# Nanobody variants against a HEPN domain protein

The target is a HEPN domain-containing protein from Synechococcales: MANPDAEAMLRIARRDLKAAEVLQDTSIAEANWGFQIQQAVEKALKAWLLSLGDDPPFIHNLTSLFGRLADAGESVEGFLPLEAFTAFAVQFRYDAEPESMELDRQLWHQQAVALVDHVAEVVRSTP

The starting nanobody, numbered sequentially along its chain, is: QVQLVETGGGLVQPGGSLRLSCTASGFTIRYFSMNWVRQAPGKGLEWLSGIGPLDGITSYADSVKGRFTISRDNAKNTLYLQMNSLQPDDTAVYFCARFFILDDGKISTRGAYWGQGTQVTVSS

The predicted pose of the binder on its target:
């Protein structure tokens, strides 16, 4: 049976992605969209750690979560650019006039979906 | 293939300044945390400075705070370290690196990439 905590975390990550999809409209603040992507990625990485029997830390720093997965021997290189969304977890959330990063929202959404789909496969394949 | 190439080292007198450059290839530096580390003769590695993704938070070791400044030029895919007020104990090989800093402050070396280093010698 797949880890039920990992499965629950992935369900939340998919809800975050659905919200982020609505926020792709560029009339919406980039920080709001970026935060929602960050939330989905964070939860996917935590679900990945849970599926390996690890207790994920209570942190928002995606770099640290990727590092723990890499140390556990997981193949993370194709997803590493998503660590950039750490910037949206704290710094940009309360900035009324943040500098626009001009990120391609559709492209990054697809990469976040790819991560979540990959983790779903890992969770499903883990006894 | 990820590569990091440091340049800008050399011989400088005490009190002098140098700017190190690190050109990256095989990845887009803008999206990653990047770091400077040095190794003095006969010593272990010492982390000096880091810069977060999307030109986020910069951080510095106490030994260099106020004297060294990390920055990057995303258009040139290049990381910089401006070093001022250099002293003889700054003599070392300086490396740029992409690595993970874990939540306990330790450096994860799995998936880490290092340049070959550039020598800085501070001597009268």
């Amino acid at each position: 049976m797949a880890n039920p905590d990992a499965e629950a975390m992935l369900r939340i990550a998919r809800r975050d992605l659905k919200a982020a999809e609505v926020l792709q409209d560029t009339s919406i603040a980039e920080a709001n969209w970026g935060f929602q992507i960050q939330q989905a990625v964070e939860k996917a990485l935590k679900a990945w750690l849970l599926s390996l029997g690890d207790d994920p830390p209570f942190i928002h720093n995606l770099t640290s979560l990727f590092g723990r997965l890499a140390d556990a021997g997981e193949s993370v290189e194709g997803f590493l650019p998503l660590e950039a969304f750490t910037a949206f977890a704290v710094q940009f959330r309360y900035d009324a006039e943040p500098e626009s990063m001009e990120l391609d929202r559709q492209l990054w959404h697809q990469q976040a979906v790819a991560l979540v789909d990959h983790v779903a496969e890992v969770v499903r394949s883990t006894p | 293939q990820v590569q990091l190439v440091e340049t800008g080292g050399g011989l400088v007198q005490p009190g002098g300044s140098l700017r190190l450059s690190c050109t990256a290839s095989g990845f887009t530096i803008r999206y990653f945390s990047m770091n400077w580390v040095r190794q003095a003769p006969g010593k272990g590695l010492e982390w000096l400075s880091g810069i977060g993704p999307l030109d986020g938070i910069t951080s510095y070791a106490d030994s260099v705070k106020g004297r060294f400044t990390i920055s990057r030029d995303n258009a040139k895919n290049t990381l910089y370290l401006q070093m001022n007020s250099l002293q003889p104990d700054d003599t070392a090989v300086y490396f740029c690196a992409r690595f993970f800093i874990l939540d306990d402050g330790k450096i994860s070396t799995r998936g880490a990439y290092w340049g070959q280093g550039t020598q800085v010698t501070v001597s009268s």

All structures and binding effects here are computed, and none has been measured.

## Trial 1: I29L and Y31F

With I29L and Y31F in the nanobody's CDR1, predicted affinity falls. In the starting design, I29 has no steady contact with the target, while Y31 rests against target A84 and W108. Phenylalanine keeps the ring but drops the hydroxyl, and leucine could alter how the loop folds. The variant cannot be placed reliably on the target, so contacts cannot say which change matters.

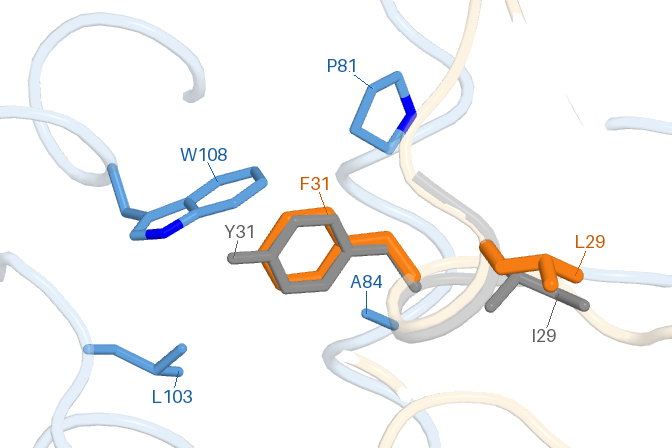
Y31F and I29L near target P81, A84, L103 and W108, with old side chains gray, new ones orange and target residues blue. Only one of the repeated predictions is pictured each time, with dashes for its possible hydrogen bonds; only those that persist from model to model count as bonds in the text.

## Trial 2: R30K, P53L and I101V

Combining R30K, P53L and I101V, one in each CDR, is predicted to impair binding severely. Originally, binder R30 hydrogen-bonds to the backbone of target M101, P53 sits on target A84, and I101 only grazes target T63 and S64. Lysine has a shorter reach than arginine, and leucine is bulkier than proline and frees the backbone. Either could disturb the fit, but there is no trustworthy pose to check.

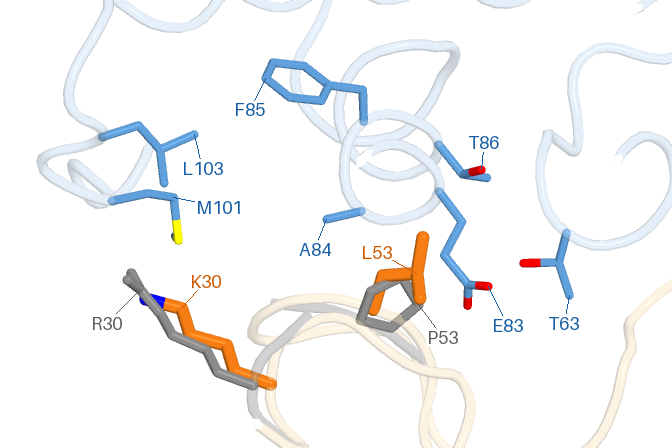
P53L and R30K, laid onto the earlier design's pose, near target residues including E83, A84 and M101.

## Trial 3: Y31F and F100W

Pairing Y31F with F100W makes the modelled interaction much weaker, and the starting design remains the current lead. In CDR3, F100 lies against target T63, F66, G67 and L80. Glycine has no side chain, so G67 plausibly lets a ring sit close to the helix. Tryptophan may be too large for that space, although the variant's pose is uncertain and Y31F also alters the residue facing target A84 and W108.

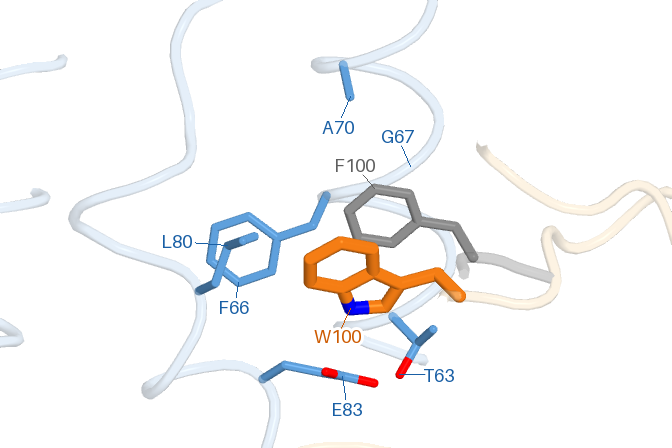
F100W among target T63, F66, G67, A70, L80 and E83.

## Trial 4: F32M and I101S

After F32M and I101S, predicted affinity rises, and this variant becomes the current lead. In CDR1, M32 keeps the phenylalanine's contacts with target L80 and P81 and also reaches E83, perhaps because a flexible chain follows the helix surface well. Binder S101 only brushes target S64, and binder L54 loses contact with target A87. Neither change can take the credit alone.

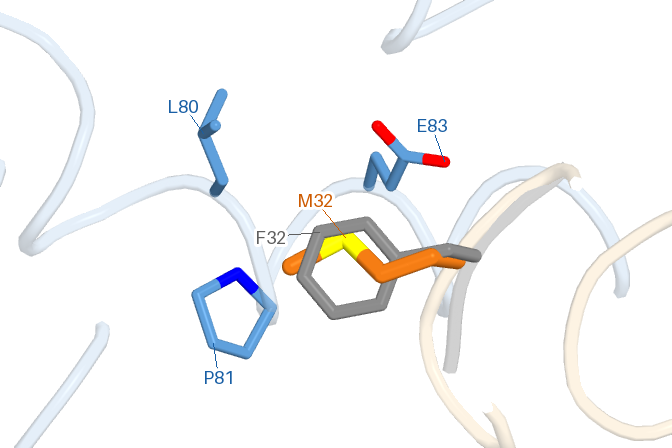
F32M beside target L80, P81 and E83.

## Trial 5: R30L and M32Y

R30L and M32Y together decrease predicted affinity sharply, leaving no dependable pose. Leucine's side chain cannot replace the hydrogen bond from R30 to the backbone of target M101. Tyrosine puts a rigid ring and a hydroxyl where M32 meets target L80, P81 and E83. Since phenylalanine fits there, the hydroxyl or the lost arginine is a likelier cause than the ring itself.

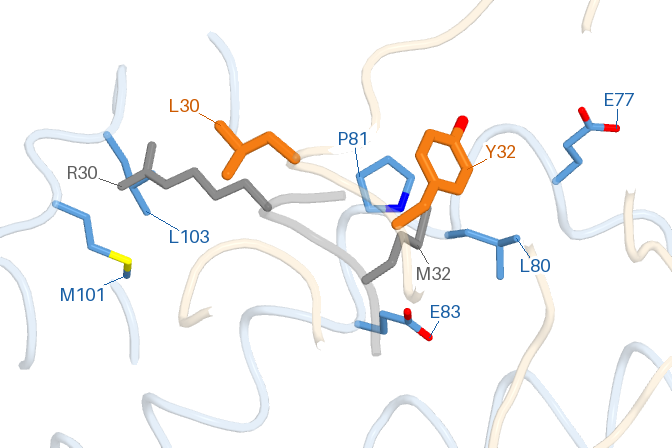
M32Y and R30L near target E77, L80, P81, E83, M101 and L103.

## Trial 6: M32F and K106R

M32F with K106R leaves predicted affinity about the same, so the current lead stays. Binder F32 touches target L80, P81 and E83 as methionine does, and neither residue at CDR3 position 106 holds a steady contact. Binder L54 regains target A87 and binder D103 gains a hydrogen bond to target S64, without a net benefit. Position 32 appears to accept either hydrophobic side chain.

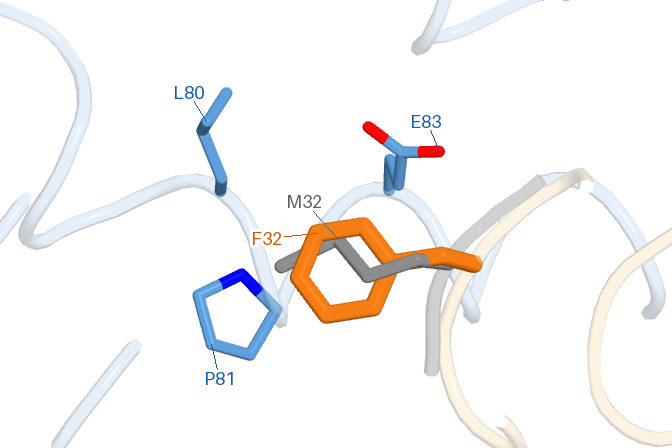
M32F beside target L80, P81 and E83.

## Trial 7: M32F and F100I

When M32F comes with F100I, the modelled interaction gets far weaker and the binder's placement becomes uncertain. M32F is tolerated in trial 6, which points toward F100I. Isoleucine is hydrophobic too, but it is shorter and branches near the backbone, so it probably cannot cover target T63, F66, G67 and L80 as a flat ring does.

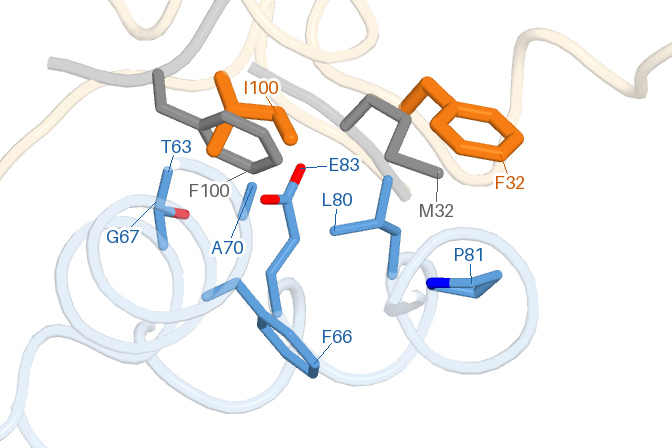
F100I and M32F near target residues including F66, G67, L80 and P81.

## Trial 8: L54I, D55N and F100I

L54I and D55N in CDR2, along with F100I, are predicted to impair binding greatly. In the current lead, L54 contacts target A84, M101 and L103, and D55 lies against target F92. The changes shift a branch point and remove a negative charge. With no reliable pose and the F100 ring gone again, this says little about CDR2 itself.

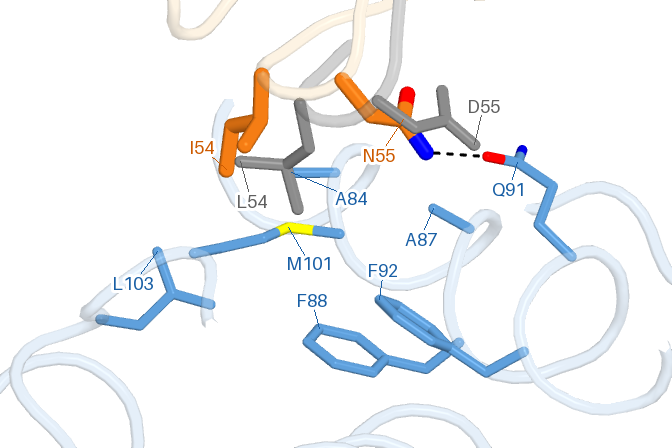
L54I and D55N near target residues including A84, F92, M101 and L103.

## Trial 9: I57L, K106R and S108V

With I57L, K106R and S108V, predicted affinity increases, and all three are carried forward. In CDR3, S108 touches target G67 and hydrogen-bonds to D71, whereas V108 packs against target A70 and D71. Binder R106 now forms a salt bridge with that aspartate. In CDR2, L57 has only a glancing contact with target Q91, less than isoleucine makes.

Since R106 makes no steady contact in trial 6, one reading is that removing the serine frees target D71 to pair with it, though no variant isolates this. Elsewhere, binder L102 and D103 gain contacts with target S64, and binder Y113 hydrogen-bonds to target E77. Binder M32 and R110 lose their packing against target E83 and A70, respectively.

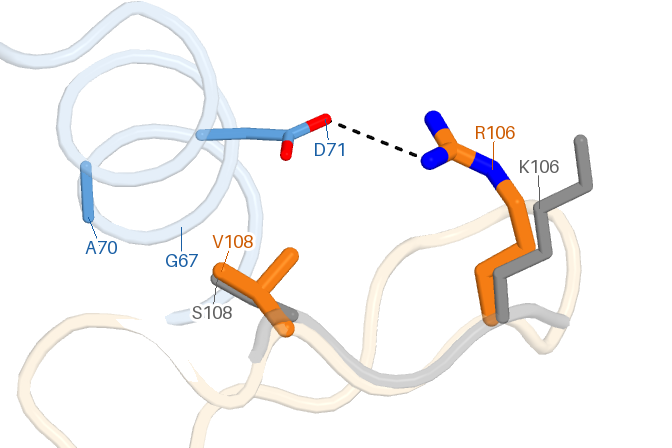
S108V and K106R beside target G67, A70 and D71.

## Trial 10: Y31S and L102V

Y31S and L102V make predicted affinity fall steeply. In the current lead, Y31 covers target P81, A84 and W108, while L102 in CDR3 lies along target S64, G67 and R68. Both replacements are smaller, so packing probably suffers at two separate patches, but no convincing complex emerges to confirm it.

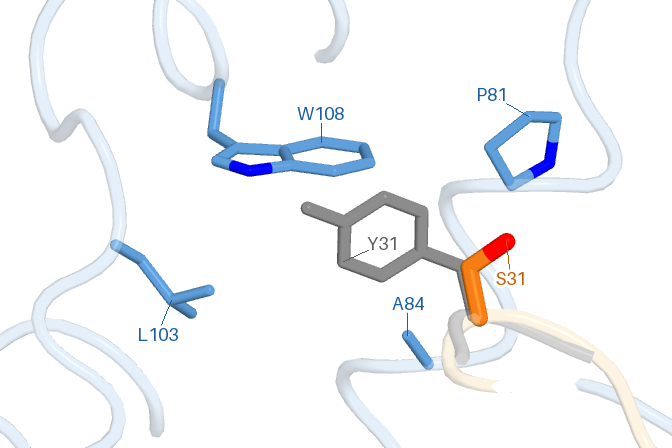
Y31S near target P81, A84, L103 and W108.

## Trial 11: F99L and S101L

The CDR3 changes F99L and S101L are predicted to improve binding, and the variant becomes the current lead. The contacts do not explain this: position 99 has no steady target partner before or after, and L101 merely skims target S64. An effect on the loop's shape or internal packing is possible.

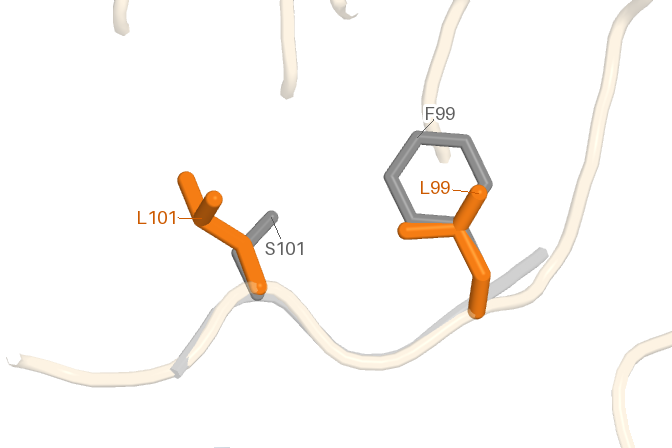
S101L and F99L, with no target residue close enough to be drawn.

## Trial 12: Y31F and L99F

With Y31F and the reversal L99F, the modelled interaction gets weaker. Binder F31 keeps target A84 and W108 but loses P81, and position 99 still has no steady partner. Binder F100 gains target T63, while target R68 loses its packing with binder L102 and its salt bridge with binder D104. That would fit a CDR3 shift caused by L99F, though the missing hydroxyl may also contribute.

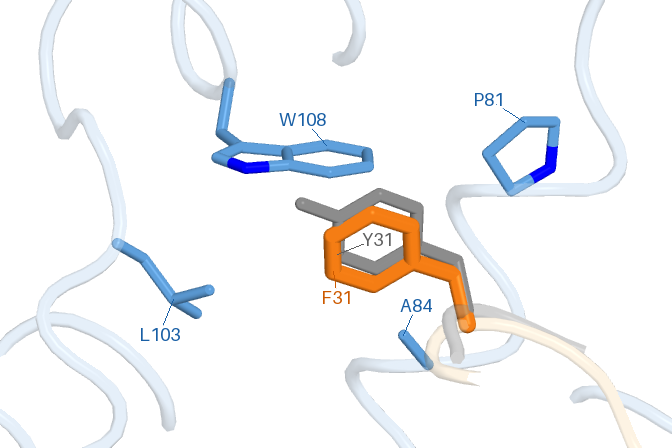
Y31F near target P81, A84, L103 and W108.

## Trial 13: L57I and L102Y

L57I plus L102Y decreases predicted affinity. Binder Y102 hydrogen-bonds to target D71 but gives up leucine's packing along target S64, G67 and R68, and I57 is only loosely in touch with target Q91. Nearby, binder D103 loses its backbone hydrogen bond to target S64, and D104 its salt bridge to target R68. The larger ring may push this part of CDR3 out of position, costing more than the new bond returns.

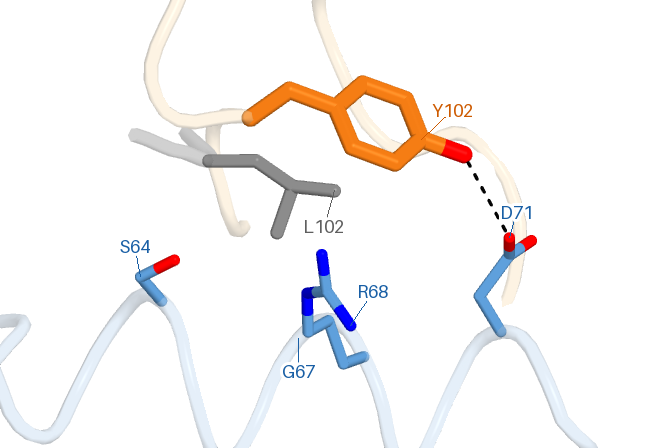
L102Y beside target S64, G67, R68 and D71.

## Trial 14: Y31F and R98A

Y31F and R98A bring a large fall in predicted affinity. Binder F31 contacts target A84 and W108, trading P81 for L103. At the base of CDR3, R98 leans on target L80, and alanine makes no steady contact. Binder L102 and D103 also lose contacts with target S64, and D104 its salt bridge to target R68. The fall exceeds that in trial 12, which shares Y31F, suggesting that R98 helps seat the loop.

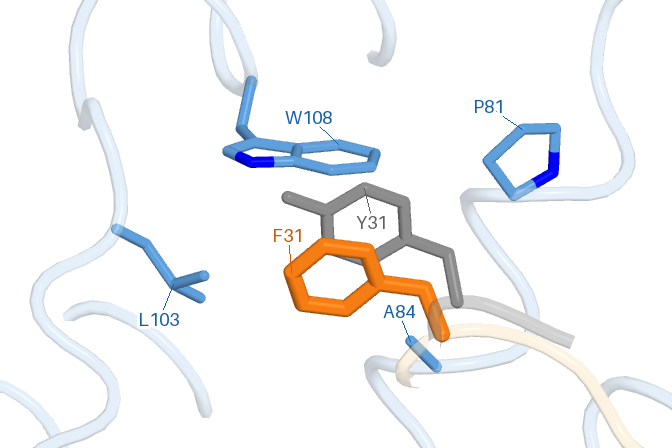
Y31F with target P81, A84, L103 and W108.

## Trial 15: R106N and Y113H

After R106N and Y113H in CDR3, predicted affinity is essentially unchanged, and the current lead is kept. Binder H113 retains the hydrogen bond to target E77 without tyrosine's packing. Binder N106 loses the salt bridge to target D71 but also removes a positive charge close to target R68, so those effects may cancel. Binder R98 gains a salt bridge to target E77, while D104 loses its own to target R68.

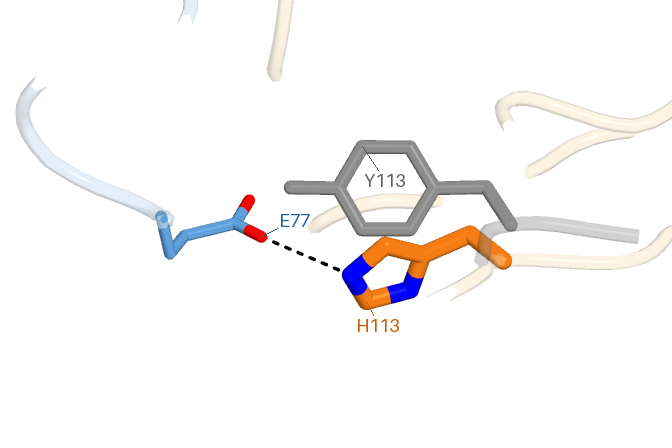
Y113H beside target E77.

## Trial 16: F100S and R110Q

F100S with R110Q is predicted to impair binding heavily. In the current lead, F100 packs against target F66, G67, A70 and L80, whereas serine scarcely reaches target T63 and G67. Further along CDR3, R110 rests on target G73, which glutamine only brushes. Binder L102 and D103 also lose packing, as might happen if the ring anchors the loop around it.

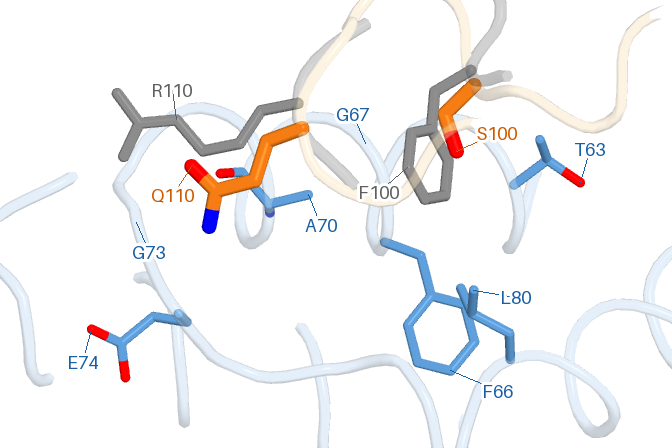
F100S and R110Q near target residues including F66, G67, A70, G73 and L80.

## Trial 17: F100N and R110G

With F100N and R110G, the modelled interaction gets much weaker and has no well-defined pose. Asparagine is small and polar, a poor match for the patch around target F66 and L80. Glycine removes the side chain that meets target G73 and may loosen the loop. Both could contribute.

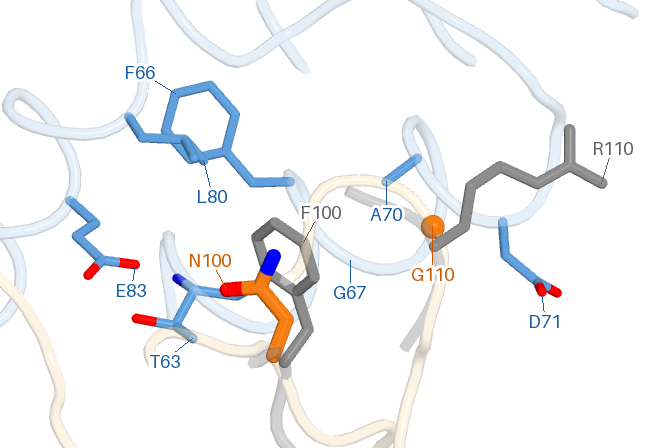
F100N and R110G near target residues including F66, G67, A70, D71 and L80.

## What this target wants from a binder

The best design overall comes from trial 11: QVQLVETGGGLVQPGGSLRLSCTASGFTIRYMSMNWVRQAPGKGLEWLSGIGPLDGLTSYADSVKGRFTISRDNAKNTLYLQMNSLQPDDTAVYFCARLFLLDDGRIVTRGAYWGQGTQVTVSS

It differs from the start by F32M, I57L, F99L, I101L, K106R and S108V. Its predicted affinity is far higher, and its interface is modelled with moderate confidence.

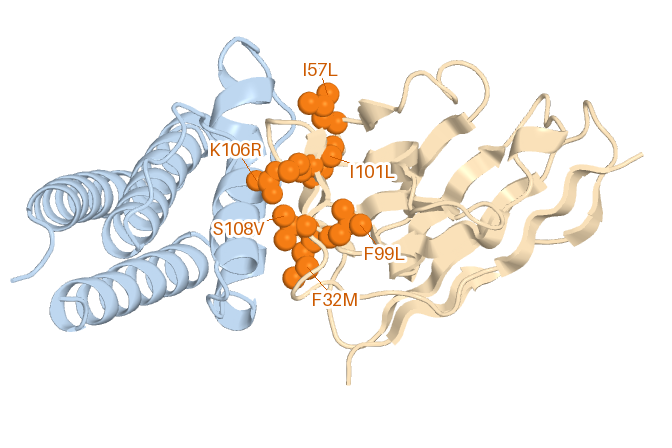
The whole final complex, with the target pale blue, the binder pale orange and side chains that differ from the start as orange spheres.

The predictions most consistently favor phenylalanine at binder position 100, against target F66, G67, A70 and L80. They also favor Y31 over target P81, A84 and W108, methionine or phenylalanine at position 32, R98 against target L80, and L102 along target S64, G67 and R68.

Around this core, the favored design has polar partners: binder R30 for the backbone of target M101, S33 for target T63 and E83, and the acidic D103 and D104 for target R68. Valine at binder position 108 appears to suit the surface at target D71, while positions 106 and 113 seem more forgiving.

The predictions argue against making binder position 100 larger, branched or polar, shrinking 31 or 98, and replacing L102 with valine or tyrosine. Even the conservative Y31F appears only in variants with weaker predicted binding. Every trial combines changes, so these preferences for single positions remain inferences.